# A nanobody against a FeoA-like domain

The starting design was a 116-residue nanobody set against a ferrous iron transporter FeoA-like domain-containing protein. All structures here were modelled, and each effect on binding reflects a structure predictor's assessment of the interface rather than a measurement.

Target: MIPLAFLPDGAKGIVRGIAGGYGVRRRLYELGFVEGTEVIVVRNMGAGPLIVSVYGSRLALGRGVAMKVLVEVGS

Starting nanobody, numbered sequentially: EVKLVESGGGLVQPGGSLRLSCAASGSTFRLDSMGWYRQTPGKQRDLVADIETDGDAAYGDSVKGRFTISRDNTKNTVYLQMNSLKPEDTAVYYCYGITGFLKVYWGQGTQVTVSS

Structure prediction before any mutation:
Amino acid sequence: MIPLAFLPDGAKGIVRGIAGGYGVRRRLYELGFVEGTEVIVVRNMGAGPLIVSVYGSRLALGRGVAMKVLVEVGS
Amino acid sequence: EVKLVESGGGLVQPGGSLRLSCAASGSTFRLDSMGWYRQTPGKQRDLVADIETDGDAAYGDSVKGRFTISRDNTKNTVYLQMNSLKPEDTAVYYCYGITGFLKVYWGQGTQVTVSS
């Protein structure tokens, strides 16, 4: 398992957990970041917040938030 | 439109302190993530710190223990207290904010210079 923030552009991860306070976890759960959900990194060039895709919707995550989303990398 | 206005940058000696502020103006009612990146010449921007509406904060490794981020949700303002400043902290510091996890706003940047 690694933080979502470490995935390069185009990579996929499966959500396995969310580190952080209750408020952050609740907000991410509402956006679809639940265990087993596929997250695709649209843009992670290191020059700003991550752009990801969850259920076909694009989201902008602060890098601190993306460090707390734990994913399993697979094909 | 949301505008982010940074203040508090400047020249300081090693070991000194500065406090940066970034106020969001326009028709904003709430920003989700707010925070700071910094850019040194010839490098991409690096995370300094960010903070969520509930106060949950994350820091870059090089500033952990020296910098403290905070926010005032009633003013849509984020603050960065920078202590024990080192020459390697010299950079342009950019404020950012995210609305609805969709739209990212950046400030114009404020220069921080740490030199003896």

The nanobody's framework residues Tyr37 and Trp106, with CDR3's Tyr96, lay against the target's Gly48–Pro49 loop. Ile98 and Phe101 of CDR3 covered a hydrophobic patch around the target's Ala60 and Leu61. Asp32 in CDR1 and Asp56 in CDR2 formed salt bridges with the target's Arg27 and Lys68, respectively.

## The CDR loops and the target's helices

The first variant combined Asp32 to His, Asp54 to Glu and Phe101 to Trp, and predicted binding was reduced. It had no reliable pose. Histidine would give up the salt bridge to the target's Arg27, and tryptophan might crowd the target's Leu31 and Leu61, but the effects could not be separated.

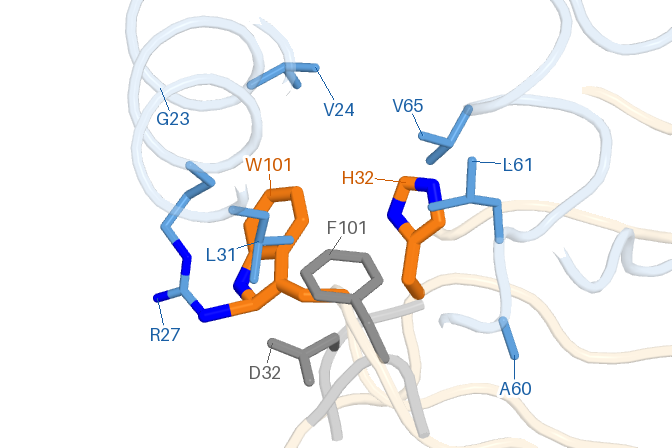
Phe101 to Trp and Asp32 to His near the target's Arg27, Leu31 and Leu61, with old side chains gray, new ones orange and target residues blue. These views use one predicted model apiece and draw its polar contacts as dashes; the text goes by what most predictions agree on, which may be fewer bonds.

With Ser33 to Ala, Asp54 to Pro and Val104 to Lys, computed binding went down. The model could not place this variant with confidence. Ser33 and Asp54 had only grazed the target, whereas Val104 had rested on its Pro49, probably a poor neighbour for a charged lysine.

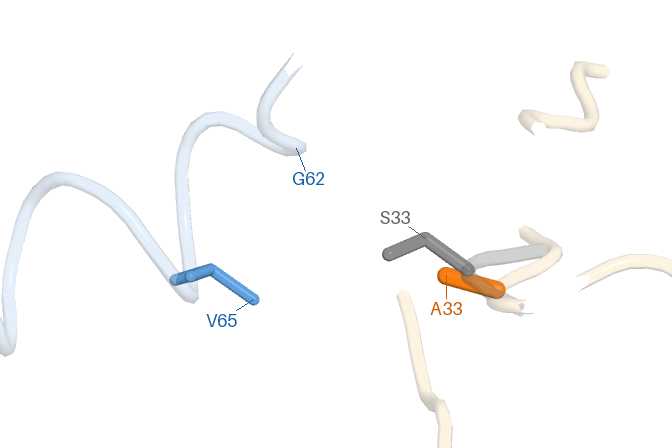
Ser33 to Ala, overlaid on the earlier pose beside the target's Gly62 and Val65.

Ser33 to Asn, Glu52 to Asp and Ala58 to Leu improved predicted binding, giving a new lead. Asn33 hydrogen-bonded to the backbone of the target's Gly62, which serine had only brushed. Asp52 traded contact with the target's Val65 for Val24 and a salt bridge to Lys68. Leu58 lay across the target's Arg63 and Gly64, a surface alanine had scarcely reached. The unmutated Asp54 also settled against the target's Gly21, Gly23 and Val24, so the benefit may have been shared.

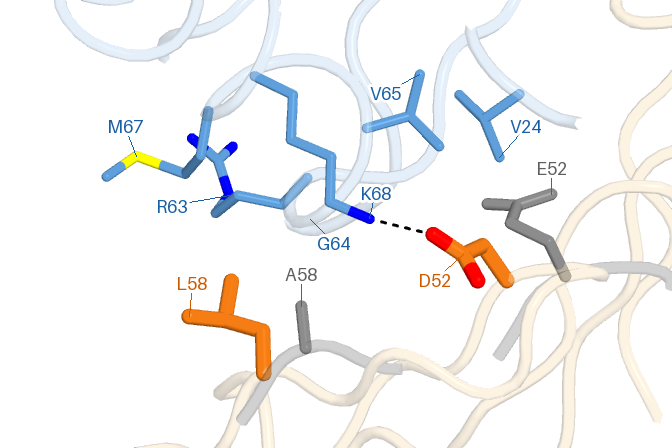
Glu52 to Asp and Ala58 to Leu with the target's Val24, Arg63, Gly64 and Lys68.

## CDR3 and the hydrophobic patch

Predicted affinity decreased sharply with Tyr96 to His, Gly100 to Ser and Phe101 to Tyr. No dependable pose remained. Histidine would offer the target's Pro49 a smaller, more polar ring, while Tyr101 would bring a hydroxyl toward its Leu31 and Leu61. Either could have been costly.

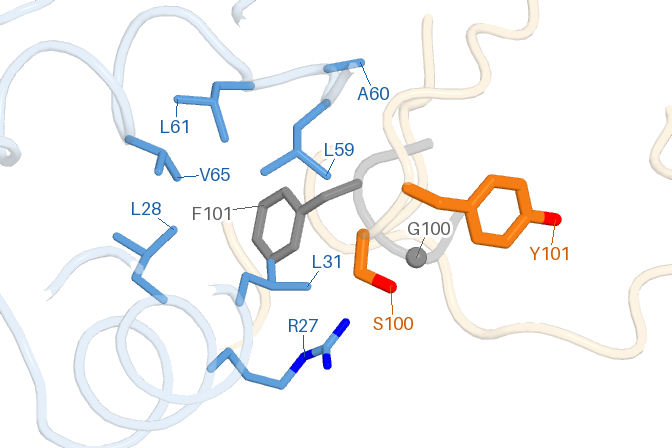
Phe101 to Tyr and Gly100 to Ser, overlaid on the earlier pose near the target's Arg27, Leu31 and Leu61.

Asp50 to Asn, Asp56 to Tyr and Phe101 to Trp had a strongly negative predicted effect, and the docking became uncertain. Asp50 had hydrogen-bonded to the backbone of the target's Gly64, and Asp56 had paired with its Lys68. Losing both charges may have mattered, though the bulky Trp101 was again a suspect.

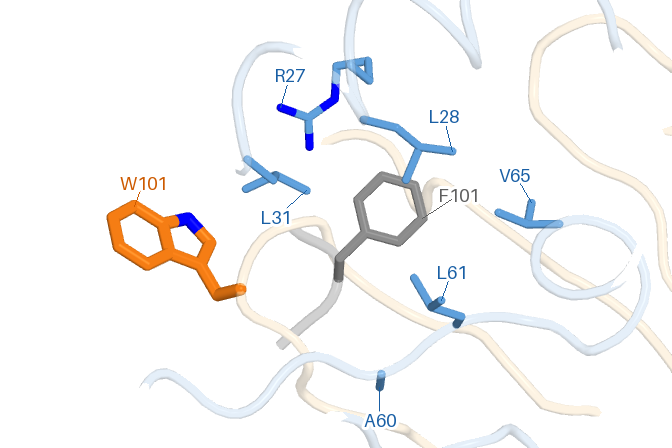
Phe101 to Trp, overlaid on the earlier pose among the target's Leu28, Leu31 and Leu61.

Pairing Gly100 to Arg with Leu102 to Phe drove computed binding far down, with no trustworthy pose. Gly100 had sat just within reach of the target's Arg27, and Leu102 at the edge of its Arg58–Ala60 stretch. Such slight contacts did not explain the drop.

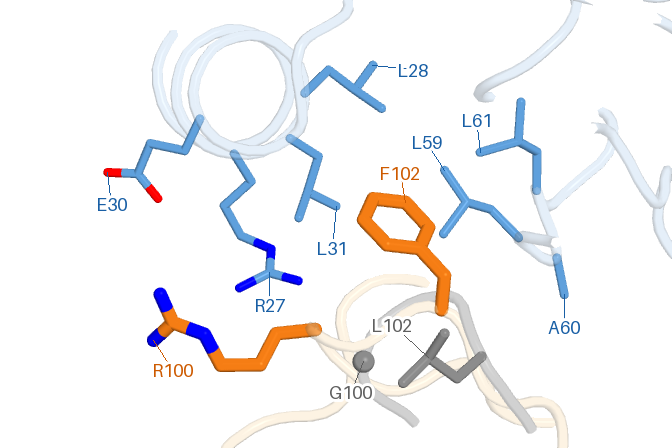
Leu102 to Phe and Gly100 to Arg near the target's Arg27, Leu31 and Leu59.

When Leu102 to Phe came with Thr53 to Ile instead, predicted affinity increased, and this became the current lead. Ile53 pressed against the target's Gly23 and Val24, where threonine had made only glancing contact, and Phe102 now rested on the target's Leu59. Both added nonpolar packing, which apparently outweighed Asp54 leaving the target's Val24 and Phe101 leaving its Arg27.

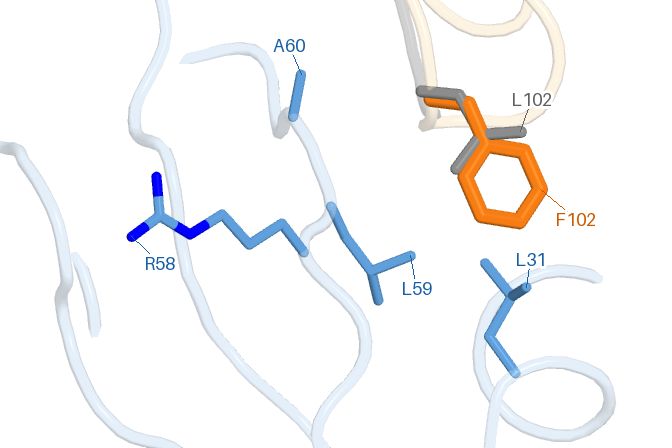
Leu102 to Phe beside the target's Leu31, Arg58, Leu59 and Ala60.

## The rim and the central contacts

Leu31 to Met, Ala57 to Thr and Thr99 to Asp raised computed binding and were carried forward. None of these nanobody positions touched the target consistently before or after, so the effect was presumably indirect. Phe102 gained packing on the target's Leu28 and a backbone hydrogen bond with Ala60, and Tyr37 reached the target's Pro49. Meanwhile, Asn33 and Asp50 lost their hydrogen bonds to the target.

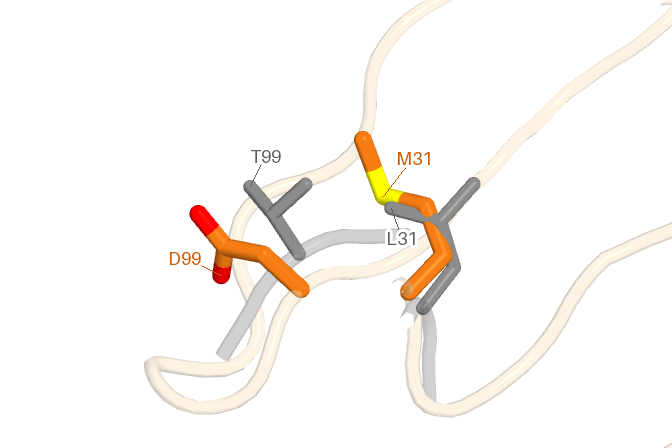
The nanobody's Leu31 to Met and Thr99 to Asp, with no target residue near enough to draw.

The next variant carried Ile53 to Pro, Leu58 to Asn and Ile98 to Leu; predicted binding was greatly reduced. Its placement was unreliable. Proline could have distorted CDR2, asparagine would make the contact with the target's Arg63 polar, and even leucine might fit differently from Ile98 among the target's Pro49, Ala60 and Leu61.

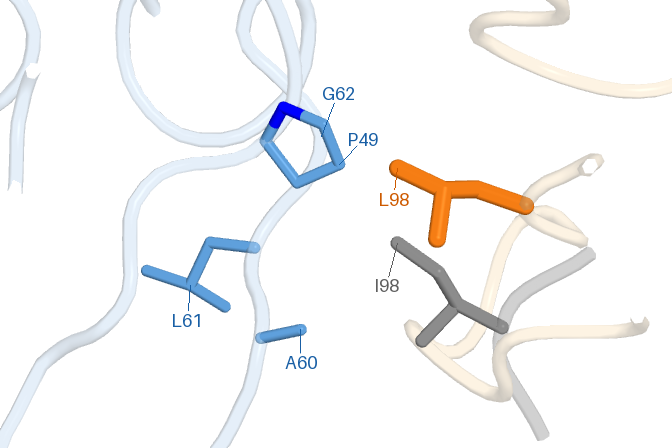
Ile98 to Leu beside the target's Pro49, Ala60 and Leu61.

For Arg30 to Ser with Gly100 to Arg, the predicted effect was positive, and the variant took over as lead. Position 30 had no lasting target contact either way. Arg100 lay against the target's Arg27 despite their like charges. Arginines can stack, and removing Arg30 may have offset the added charge. Since Arg100 had also appeared in a much poorer variant, its value seemed to depend on context.

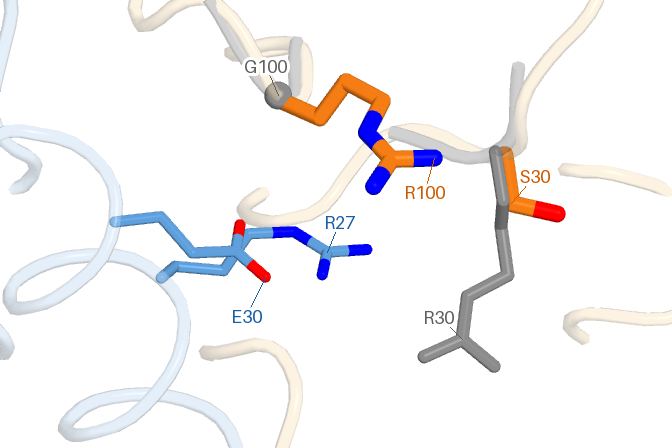
Gly100 to Arg and Arg30 to Ser with the target's Arg27 and Glu30.

Computed binding fell steeply with Leu58 to Pro and Ile98 to Tyr, and no convincing pose emerged. Proline would sacrifice leucine's reach over the target's Arg63 and Gly64, while tyrosine may have been too large for Ile98's place between the target's Pro49 and Leu61.

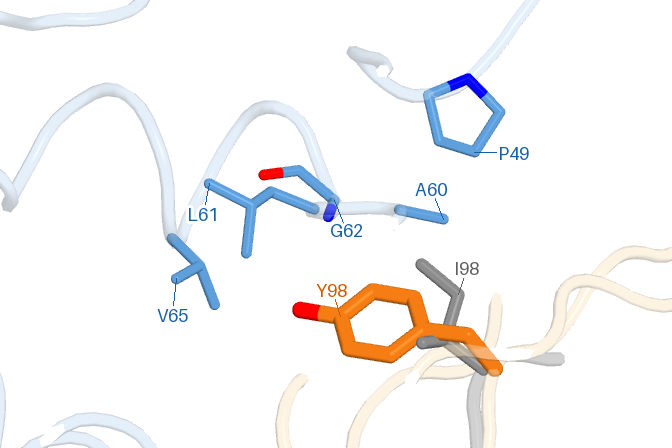
Ile98 to Tyr, overlaid on the earlier pose near the target's Pro49, Ala60 and Leu61.

Leu58 to Arg together with Phe102 to Val caused a large decrease in predicted affinity. The complex was poorly defined. In the current lead, Phe102 spanned the target's Arg27, Leu28, Leu31, Leu59 and Leu61, a hollow that valine probably could not fill. Arg58 would also put positive charge beside the target's Arg63.

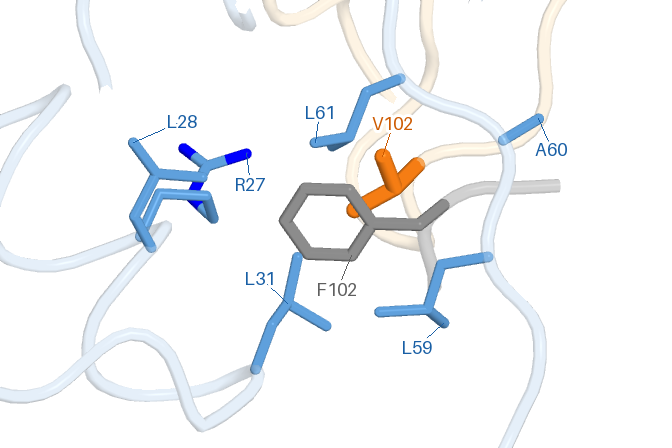
Phe102 to Val amid the target's Leu28, Leu31, Leu59 and Leu61.

## Around the target's Arg27 and Pro49

Asp32 to Trp, Asn33 to His and Arg100 to Val left predicted binding much reduced. His33 packed against the target's Gly62 and Val65 more fully than asparagine had, and Val100 replaced arginine's packing on the target's Arg27 with a backbone hydrogen bond. Trp32, however, made no stable contact, and the lost salt bridge to Arg27 was a plausible cause.

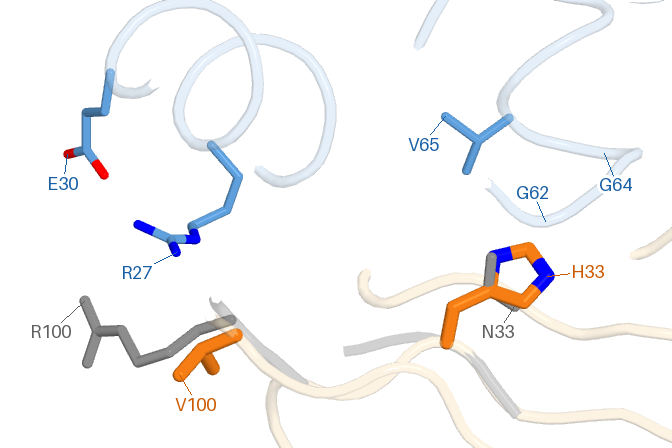
Asn33 to His and Arg100 to Val with the target's Arg27, Gly62 and Val65.

The predicted effect of Asp52 to Thr, Ile98 to Arg and Phe102 to Ile was heavily negative. The model found no secure pose. These mutations would remove a salt bridge to the target's Lys68, push a charge into the hydrophobic patch and take away the aromatic ring among its leucines.

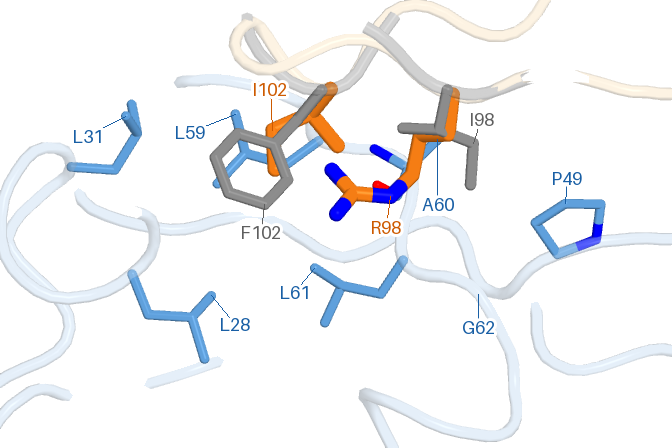
Phe102 to Ile and Ile98 to Arg, overlaid on the earlier pose near the target's Leu31, Pro49 and Leu61.

With Arg100 to Ser and Val104 to Leu, predicted affinity decreased. Serine hardly reached the target's Arg27, and Leu104 leaned on its Pro49 where valine had met Ala60. The nanobody's Leu47 gained contact with the target's Ala47, but Asp32 lost its packing on Arg27, and Tyr37 lost both its hydrogen bond to Gly48 and its contact with Pro49. Both sites appeared to have loosened.

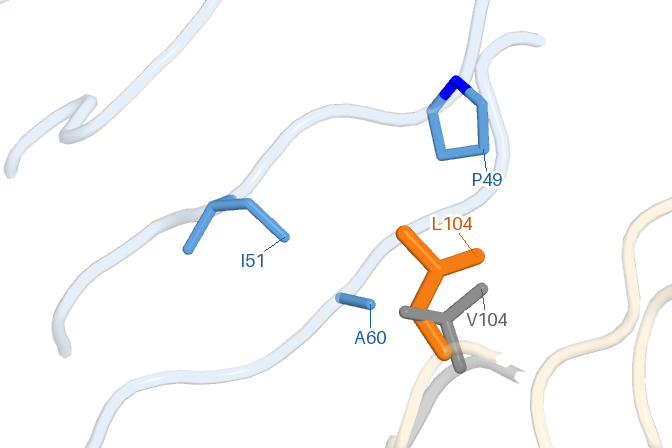
Val104 to Leu beside the target's Pro49, Ile51 and Ala60.

Asp50 to Ser, Tyr96 to Arg and Arg100 to Asn sent computed binding down markedly, leaving the pose unresolved. Asp50 was by then a marginal contact, so the likelier costs were losing Tyr96's ring on the target's Pro49 and Arg100's packing on its Arg27.

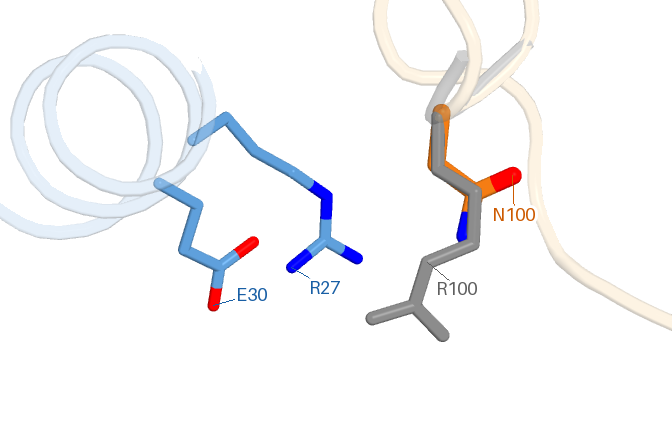
Arg100 to Asn, overlaid on the earlier pose near the target's Arg27 and Glu30.

## What the target favors

The best design was the lead that acquired Ser30 and Arg100, retaining Met31, Asn33, Asp52, Ile53, Thr57, Leu58, Asp99 and Phe102. Its predicted binding was far better than the starting design's, and its interface was confidently modelled.

Final nanobody: EVKLVESGGGLVQPGGSLRLSCAASGSTFSMDNMGWYRQTPGKQRDLVADIDIDGDTLYGDSVKGRFTISRDNTKNTVYLQMNSLKPEDTAVYYCYGIDRFFKVYWGQGTQVTVSS

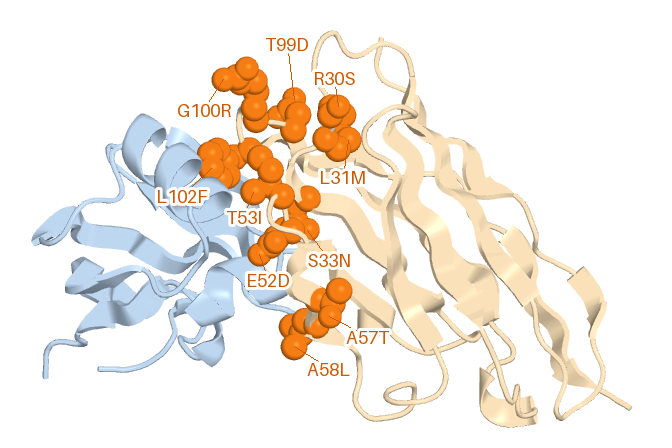
The final complex, with the target pale blue, the nanobody pale orange and side chains that differ from the start as orange spheres.

The predictions favored a hydrophobic centre. Phe102 filled the target's leucine-lined hollow and made the backbone hydrogen bond to Ala60 originally supplied by Phe101. Beside it, Ile98 covered the target's Pro49, Ala60 and Leu61, with a compact Val104 nearby. The aromatic Tyr37, Tyr96 and Trp106 held the target's Gly48–Pro49 loop.

Around that centre, the models preferred acidic side chains facing basic ones: Asp32 for the target's Arg27, and Asp52 and Asp56 for its Lys68. Aliphatic Ile53 and Leu58 suited the shallow helical surfaces at the target's Gly23–Val24 and Arg63–Gly64, and Asp54 hydrogen-bonded to the backbone of the former. Arg100 was favored only in the later setting.

Because mutations always came in groups, individual contributions remain inferred. Taken together, the predictions argue against removing those salt bridges, putting proline in CDR2, replacing Tyr96, Ile98 or Leu58, shrinking Phe102, or adding charge against the target's Pro49.